# Mutating a minibinder against a subtilisin inhibitor domain

The target is a subtilisin inhibitor domain-containing protein from Micromonosporaceae.

Target sequence: MRARRVLGALALAGALSLAGAQGAAAGADGVTEFEIYTVNGVKTLTCAPDGGTHPHAKAACAEIDAARGNIAAVPRLPGYGCLDEWDPVLIGVTGTWRGQEVLFSSFESNKGCAAIRHGHIFWY

Starting binder sequence: MELLRMDKKKDGKVVNRLDIYQDGEFVVLELSVFDEKTGKLLSKSTHTGPTISPVDLVRALKEFVKD

All structures and binding effects described here come from computational prediction, and none has been measured.

## 1. Binder positions 6 and 55

The first variant changes methionine 6 to leucine and valine 55 to isoleucine. In the starting binder, Met6 on the first strand lies against target Val39, Val89 and Leu90, while Val55 on the helix touches target Leu103.

Predicted binding is greatly reduced, and the starting design remains the incumbent. The variant has no reliable docked structure. Both mutations preserve hydrophobic character, so shape may be the problem: leucine is shorter and less flexible than methionine, and isoleucine is bulkier than valine.

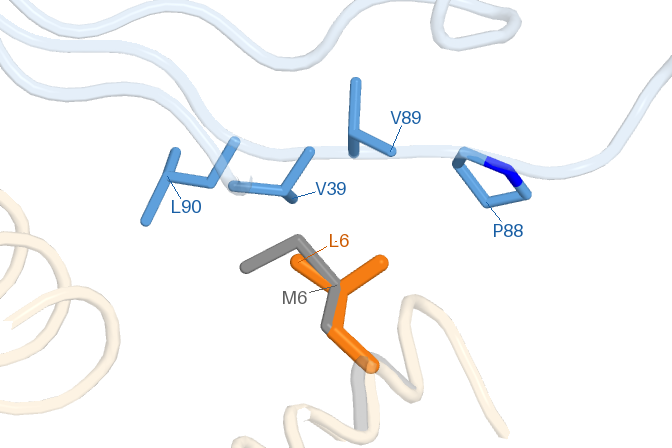
Methionine 6 to leucine, overlaid on the earlier pose near target Val39, Val89 and Leu90, with the old side chain gray, the new one orange and target residues blue. Each close-up shows one of several predicted models, with close polar atoms joined by dashes; a bond that most other predictions lack is treated as absent in the text.

## 2. Binder positions 4 and 64

Next come leucine 4 to isoleucine and phenylalanine 64 to valine. Leu4, on the first strand, nestles against target Pro88, Val89, Leu90 and Phe107. Phe64, on the helix, makes no consistent target contact.

The pair is expected to hurt badly and is dropped. Again the complex cannot be modelled with confidence. Isoleucine branches closer to the backbone and may fit Leu4's site poorly, or removing the aromatic ring at 64 may loosen the binder's own packing.

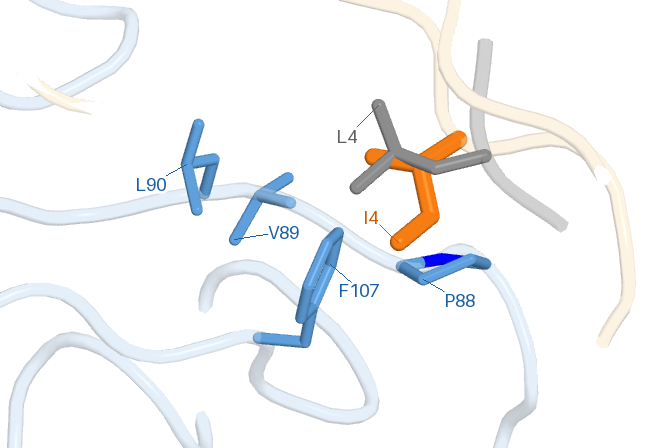
Leucine 4 to isoleucine, beside target Pro88, Val89, Leu90 and Phe107.

## 3. Binder positions 57 and 61

Two helix residues change, leucine 57 to alanine and leucine 61 to phenylalanine. Leu57 rests on target Leu90, Ser105 and Phe107, and Leu61 on target Tyr37, Leu90 and Ile91.

Predicted binding is sharply reduced, leaving the incumbent in place. With no dependable pose, the cause is a matter of inference. Alanine could leave a cavity, while a rigid ring one helical turn away could crowd the target's strands.

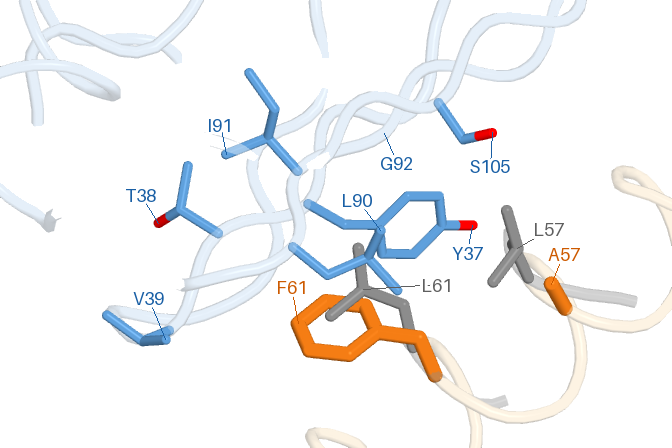
Leucine 57 to alanine and leucine 61 to phenylalanine, overlaid on the earlier pose near target Tyr37, Leu90, Ile91 and Ser105.

## 4. Binder positions 57 and 58

This variant takes leucine 57 to histidine and valine 58 to isoleucine. Leu57 touches target Leu90, Ser105 and Phe107, and its neighbor Val58 touches target Tyr37, Thr94 and Leu103.

Predicted binding is greatly improved, and the variant becomes the incumbent. His57 keeps leucine's partners and adds a hydrogen bond to Ser105. Ile58 keeps valine's and also reaches target Gly92 and Val93. Histidine plausibly suits a hydroxyl set among hydrophobic side chains, while isoleucine's extra carbon can fill space over a glycine, which has no side chain. Their separate contributions are unknown. The gain comes despite the loss of a salt bridge between binder Lys62 and target Glu35.

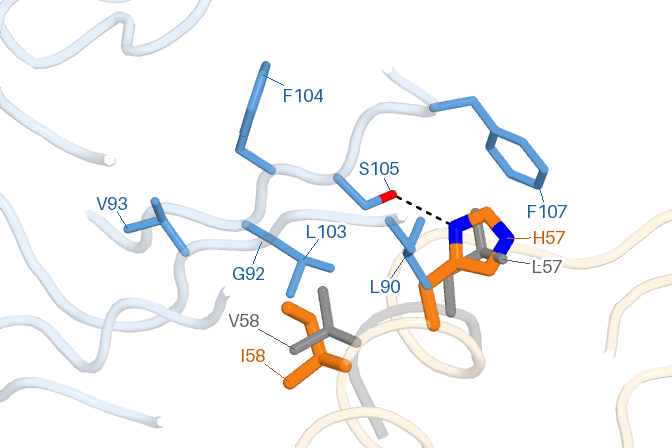
Leucine 57 to histidine and valine 58 to isoleucine, among target Leu90, Gly92, Val93, Leu103, Ser105 and Phe107.

## 5. Binder positions 23 and 56

The mutations are aspartate 23 to glutamate, on the second strand, and aspartate 56 to alanine, on the helix. Neither aspartate has a lasting contact with the target.

Together they are expected to hurt severely, so neither is kept. The new residues also stay clear of the target, and contacts do not explain the result. An effect on the binder's fold is possible, since aspartates often stabilize turns and helix starts.

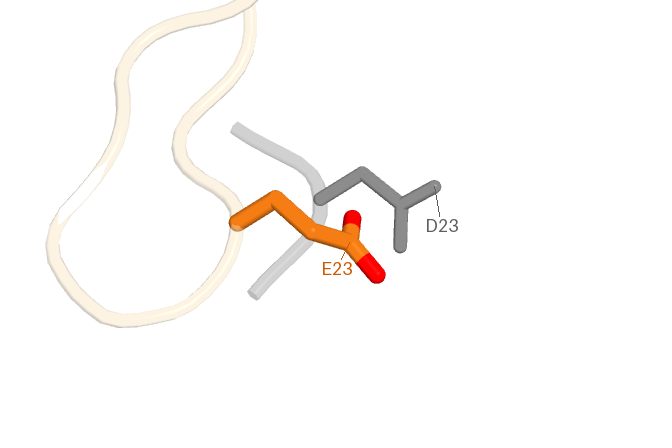
Aspartate 23 to glutamate, with no target residue near enough to show.

## 6. Binder positions 5 and 8

On the first strand, arginine 5 goes to valine and lysine 8 to asparagine. Arg5 only grazes target Pro88. Lys8 hydrogen-bonds to the backbone of target Asn40 in the incumbent, having bonded to that of Val39 in the starting design.

The incumbent stays, because predicted binding is much reduced. No trustworthy pose emerges. Asparagine may be too short to reach the target loop, and losing two positive charges could also matter.

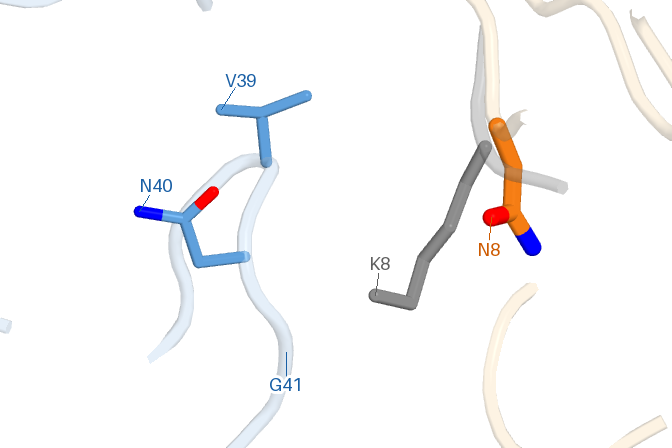
Lysine 8 to asparagine, overlaid on the earlier pose near target Val39, Asn40 and Gly41.

## 7. Binder positions 3 and 62

Here leucine 3 to phenylalanine is paired with lysine 62 to asparagine. Leu3 brushes target Pro88 and Phe107 from the first strand, and Lys62 leans on target Tyr37 from the helix.

Predicted binding is reduced by a wide margin, and the variant is set aside. Its placement on the target is uncertain. Lysine's long hydrocarbon stem can lie along an aromatic ring in a way asparagine cannot, although added bulk at position 3 could equally be responsible.

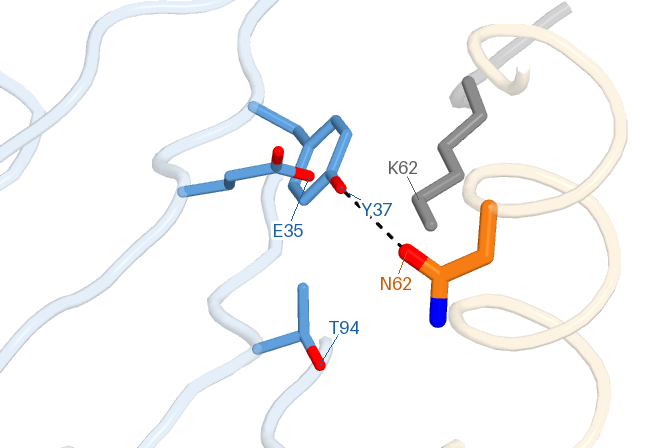
Lysine 62 to asparagine, near target Glu35, Tyr37 and Thr94.

## 8. Binder positions 6 and 20

This variant changes methionine 6 to glutamate and isoleucine 20 to threonine. In the incumbent, Met6 contacts target Val89 and Leu90, while Ile20 on the second strand meets target Phe107.

These mutations are expected to hurt greatly and are discarded. The modelling finds no convincing complex. Both put polar groups against hydrophobic surface, where they would likely give up water without gaining a bonding partner.

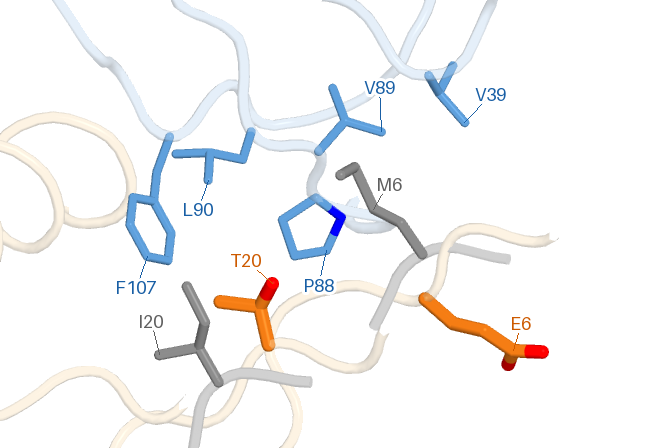
Methionine 6 to glutamate and isoleucine 20 to threonine, overlaid on the earlier pose near target Val89, Leu90 and Phe107.

## 9. Binder positions 4 and 57

Leucine 4 to tryptophan accompanies histidine 57 to isoleucine. Leu4 covers target Pro88, Val89, Leu90 and Phe107. His57 shares the last two partners and both touches and hydrogen-bonds to target Ser105.

Predicted binding is strongly reduced, so the incumbent holds. Although the pose is unreliable, two liabilities are plausible: tryptophan may be too large for Leu4's site, and isoleucine has no side-chain group that can bond to Ser105.

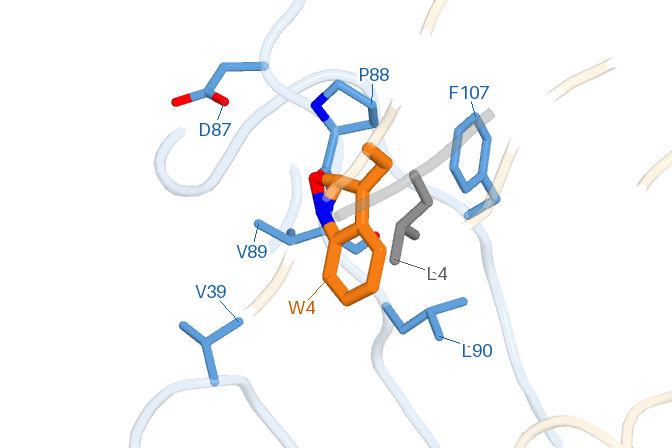
Leucine 4 to tryptophan, beside target Pro88, Val89, Leu90 and Phe107.

## 10. Binder positions 54 and 57

The helix receives proline 54 to aspartate and histidine 57 to leucine. Pro54 sits against target Leu103, and His57 lies on target Leu90, Ser105 and Phe107 with its hydrogen bond to the serine.

Predicted binding is reduced, and the incumbent is retained. Leu57 preserves the packing but loses the hydrogen bond. Asp54 still touches Leu103 and forms its own bond to Ser105, while binder Val55 loses Leu103 and binder Ile58 loses target Val93. A bond to Ser105 is apparently not enough by itself, perhaps because this one brings a charge beside a leucine and comes with looser helix packing.

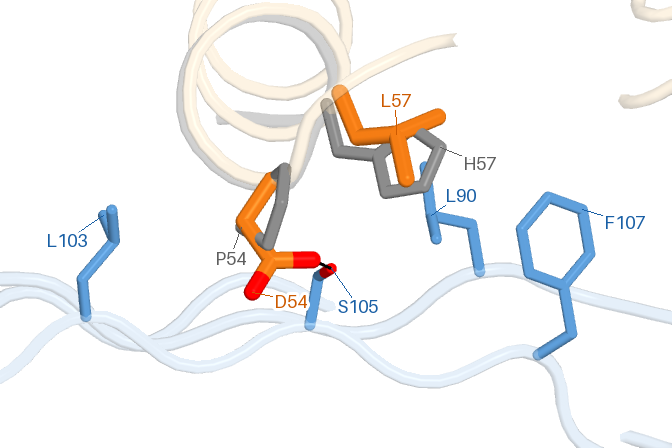
Proline 54 to aspartate and histidine 57 to leucine, near target Leu90, Leu103, Ser105 and Phe107.

## 11. Binder positions 20 and 57

Now isoleucine 20 goes to phenylalanine and histidine 57 to isoleucine. Both original residues touch target Phe107, and His57 also contacts target Leu90 and bonds to Ser105.

The combination is expected to hurt and is not adopted. Phe20 still meets Phe107. Ile57 stays on Leu90 and Ser105 but loses both Phe107 and the hydrogen bond, which may explain the decline, though the larger ring at 20 could contribute. Because Ile57 allows a defined pose here, Trp4 looks the likelier cause of the lost pose in variant 9.

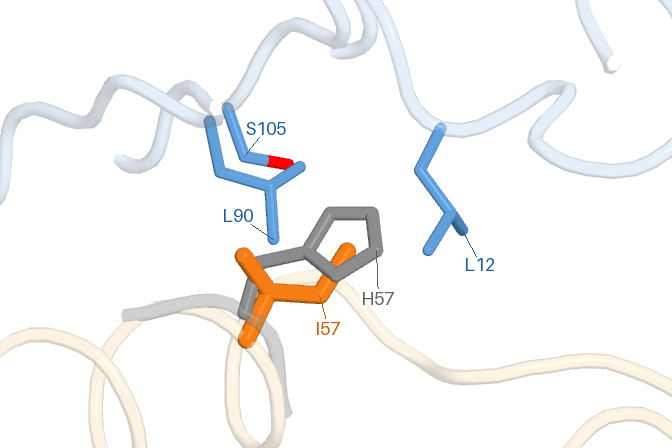
Histidine 57 to isoleucine, with the earlier binder overlaid on the new pose, near target Leu12, Leu90 and Ser105.

## 12. Binder positions 20 and 27

The mutations are isoleucine 20 to valine and valine 27 to methionine. Ile20 rests against target Phe107, whereas Val27, on the third strand, has no regular target contact.

Predicted binding is improved, making this the new incumbent. Val20 keeps the Phe107 contact, Met27 stays off the target, and binder Leu18 now reaches target Leu90. A smaller hydrophobic residue at 20 may let the sheet settle closer, or Met27 may adjust the binder's internal packing.

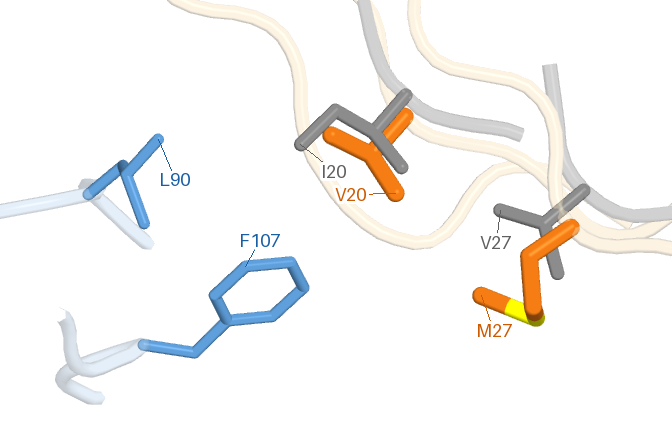
Isoleucine 20 to valine and valine 27 to methionine, with target Leu90 and Phe107.

## 13. Binder positions 4 and 62

This variant combines leucine 4 to glutamate with lysine 62 to isoleucine. Leu4 lies on target Pro88, Val89, Leu90 and Phe107, and Lys62 on target Tyr37.

A large reduction in predicted binding rules the pair out. No well-defined complex results. Burying a carboxylate in Leu4's hydrophobic site is a likely cost, and isoleucine may also lack lysine's reach along Tyr37.

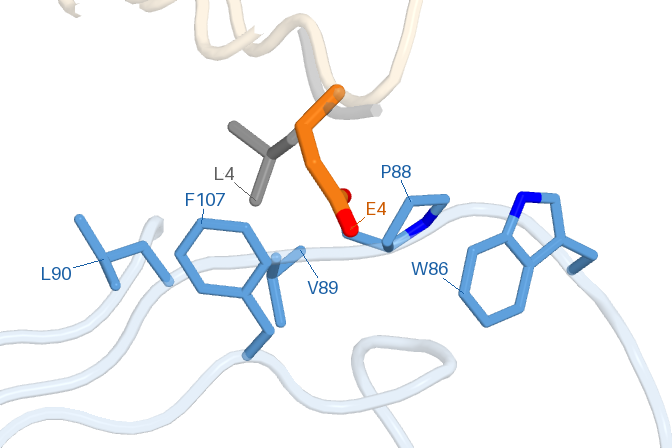
Leucine 4 to glutamate, overlaid on the earlier pose near target Trp86, Pro88, Val89, Leu90 and Phe107.

## 14. Binder positions 41 and 50

Two loop residues change, leucine 41 to phenylalanine and proline 50 to glutamate. Neither engages the target consistently.

Predicted binding is reduced, and both mutations are left behind. The replacements make no steady target contact either, but binder Leu18 no longer touches target Leu90. The effect is presumably indirect, perhaps through greater loop flexibility without the proline.

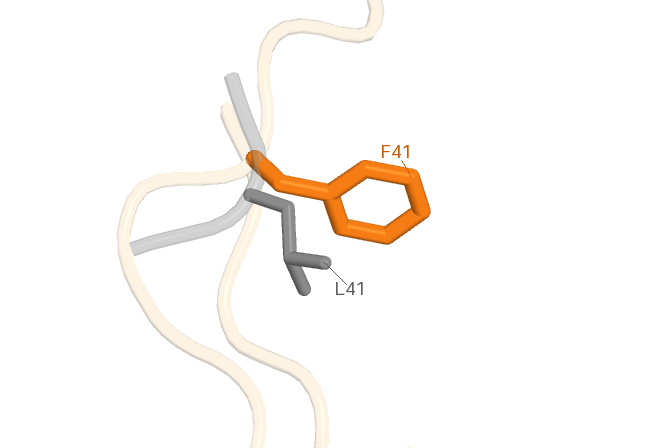
Leucine 41 to phenylalanine, with no target residue within drawing range.

## 15. Binder positions 11 and 47

Aspartate 11 to asparagine, in a loop, is tested with histidine 47 to phenylalanine, on the fourth strand. Both original residues lack stable target contacts.

The variant is expected to hurt binding a great deal, so the incumbent stands. Neither new residue settles on the target. Binder Lys8 gains a hydrogen bond to the backbone of target Val39, while binder Leu18 loses target Leu90. These small shifts do not readily explain so large a drop.

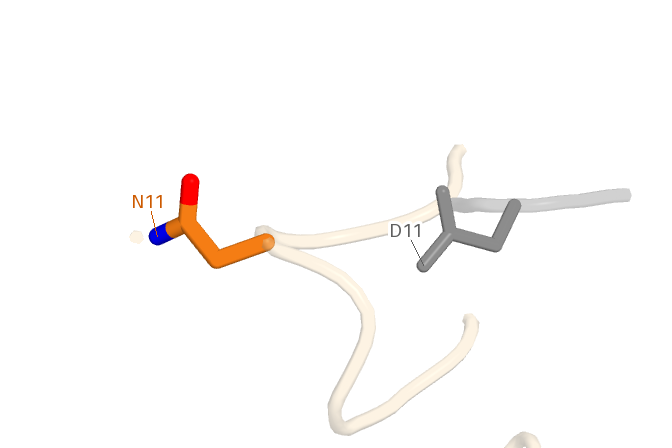
Aspartate 11 to asparagine, with the earlier binder overlaid on the new pose and no target residue close enough to draw.

## 16. Binder positions 10 and 36

This variant changes lysine 10 to isoleucine, on the first strand, and glutamate 36 to alanine, in a loop. Neither residue holds a contact with the target.

Predicted binding is essentially unchanged, and the incumbent is kept. Ile10 and Ala36 remain off the interface, consistent with surface positions that tolerate this pair of substitutions.

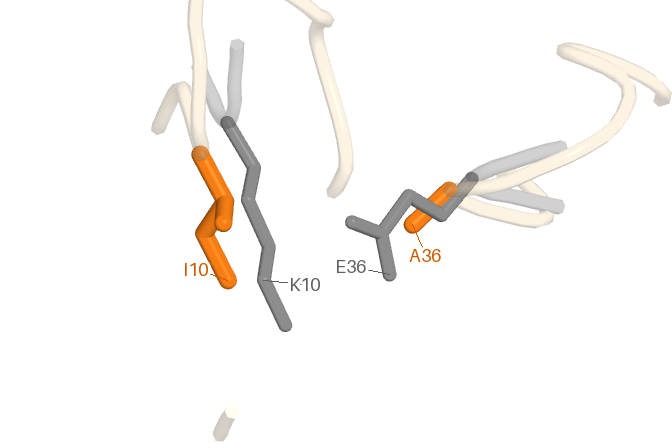
Lysine 10 to isoleucine and glutamate 36 to alanine, with no target residue nearby to show.

## The best design and what the target wants

The best design is variant 12, which carries isoleucine 20 to valine, valine 27 to methionine, leucine 57 to histidine and valine 58 to isoleucine. Its interface is modelled with confidence, and its predicted binding is greatly improved over the start.

Final binder sequence: MELLRMDKKKDGKVVNRLDVYQDGEFMVLELSVFDEKTGKLLSKSTHTGPTISPVDHIRALKEFVKD

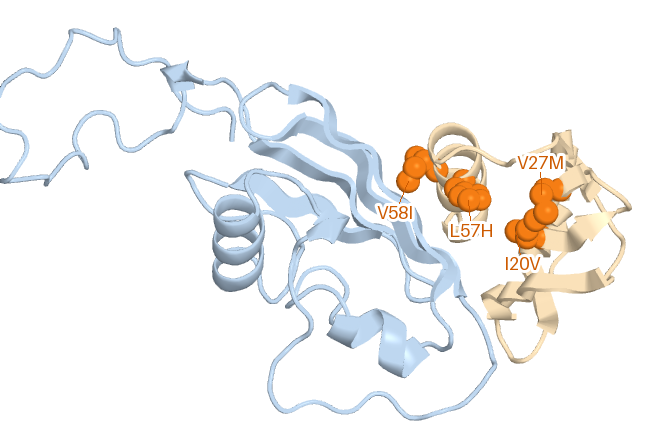
The whole final complex, with the target pale blue, the binder pale orange and side chains that differ from the start as orange spheres.

The predictions favor closely fitted hydrophobic side chains around target Leu90 and Phe107. The binder's sheet supplies Leu4 against Pro88, Val89, Leu90 and Phe107, Met6 against Val39, Val89 and Leu90, Leu18 against Leu90, and a modest aliphatic residue, Val20, against Phe107.

On the binder's helix, the favored pairing is His57, which both packs and hydrogen-bonds to target Ser105, with Ile58, which covers target Gly92 to Thr94 and Leu103. Binder Pro54 and Val55 also meet Leu103. Farther along, binder Leu61, Lys62 and Val65 gather around target Tyr37, and Phe64 touches target Val39. The salt bridge to target Glu35 appears dispensable.

The predictions argue against charged or polar residues at binder positions 4, 6 and 20, large rings at 4, 20 and 61, and replacing His57 with an aliphatic residue. Even conservative swaps and changes away from the interface can accompany large predicted losses. Since every variant carries two mutations, these preferences are inferences about individual positions, and each would need a single mutation to confirm it.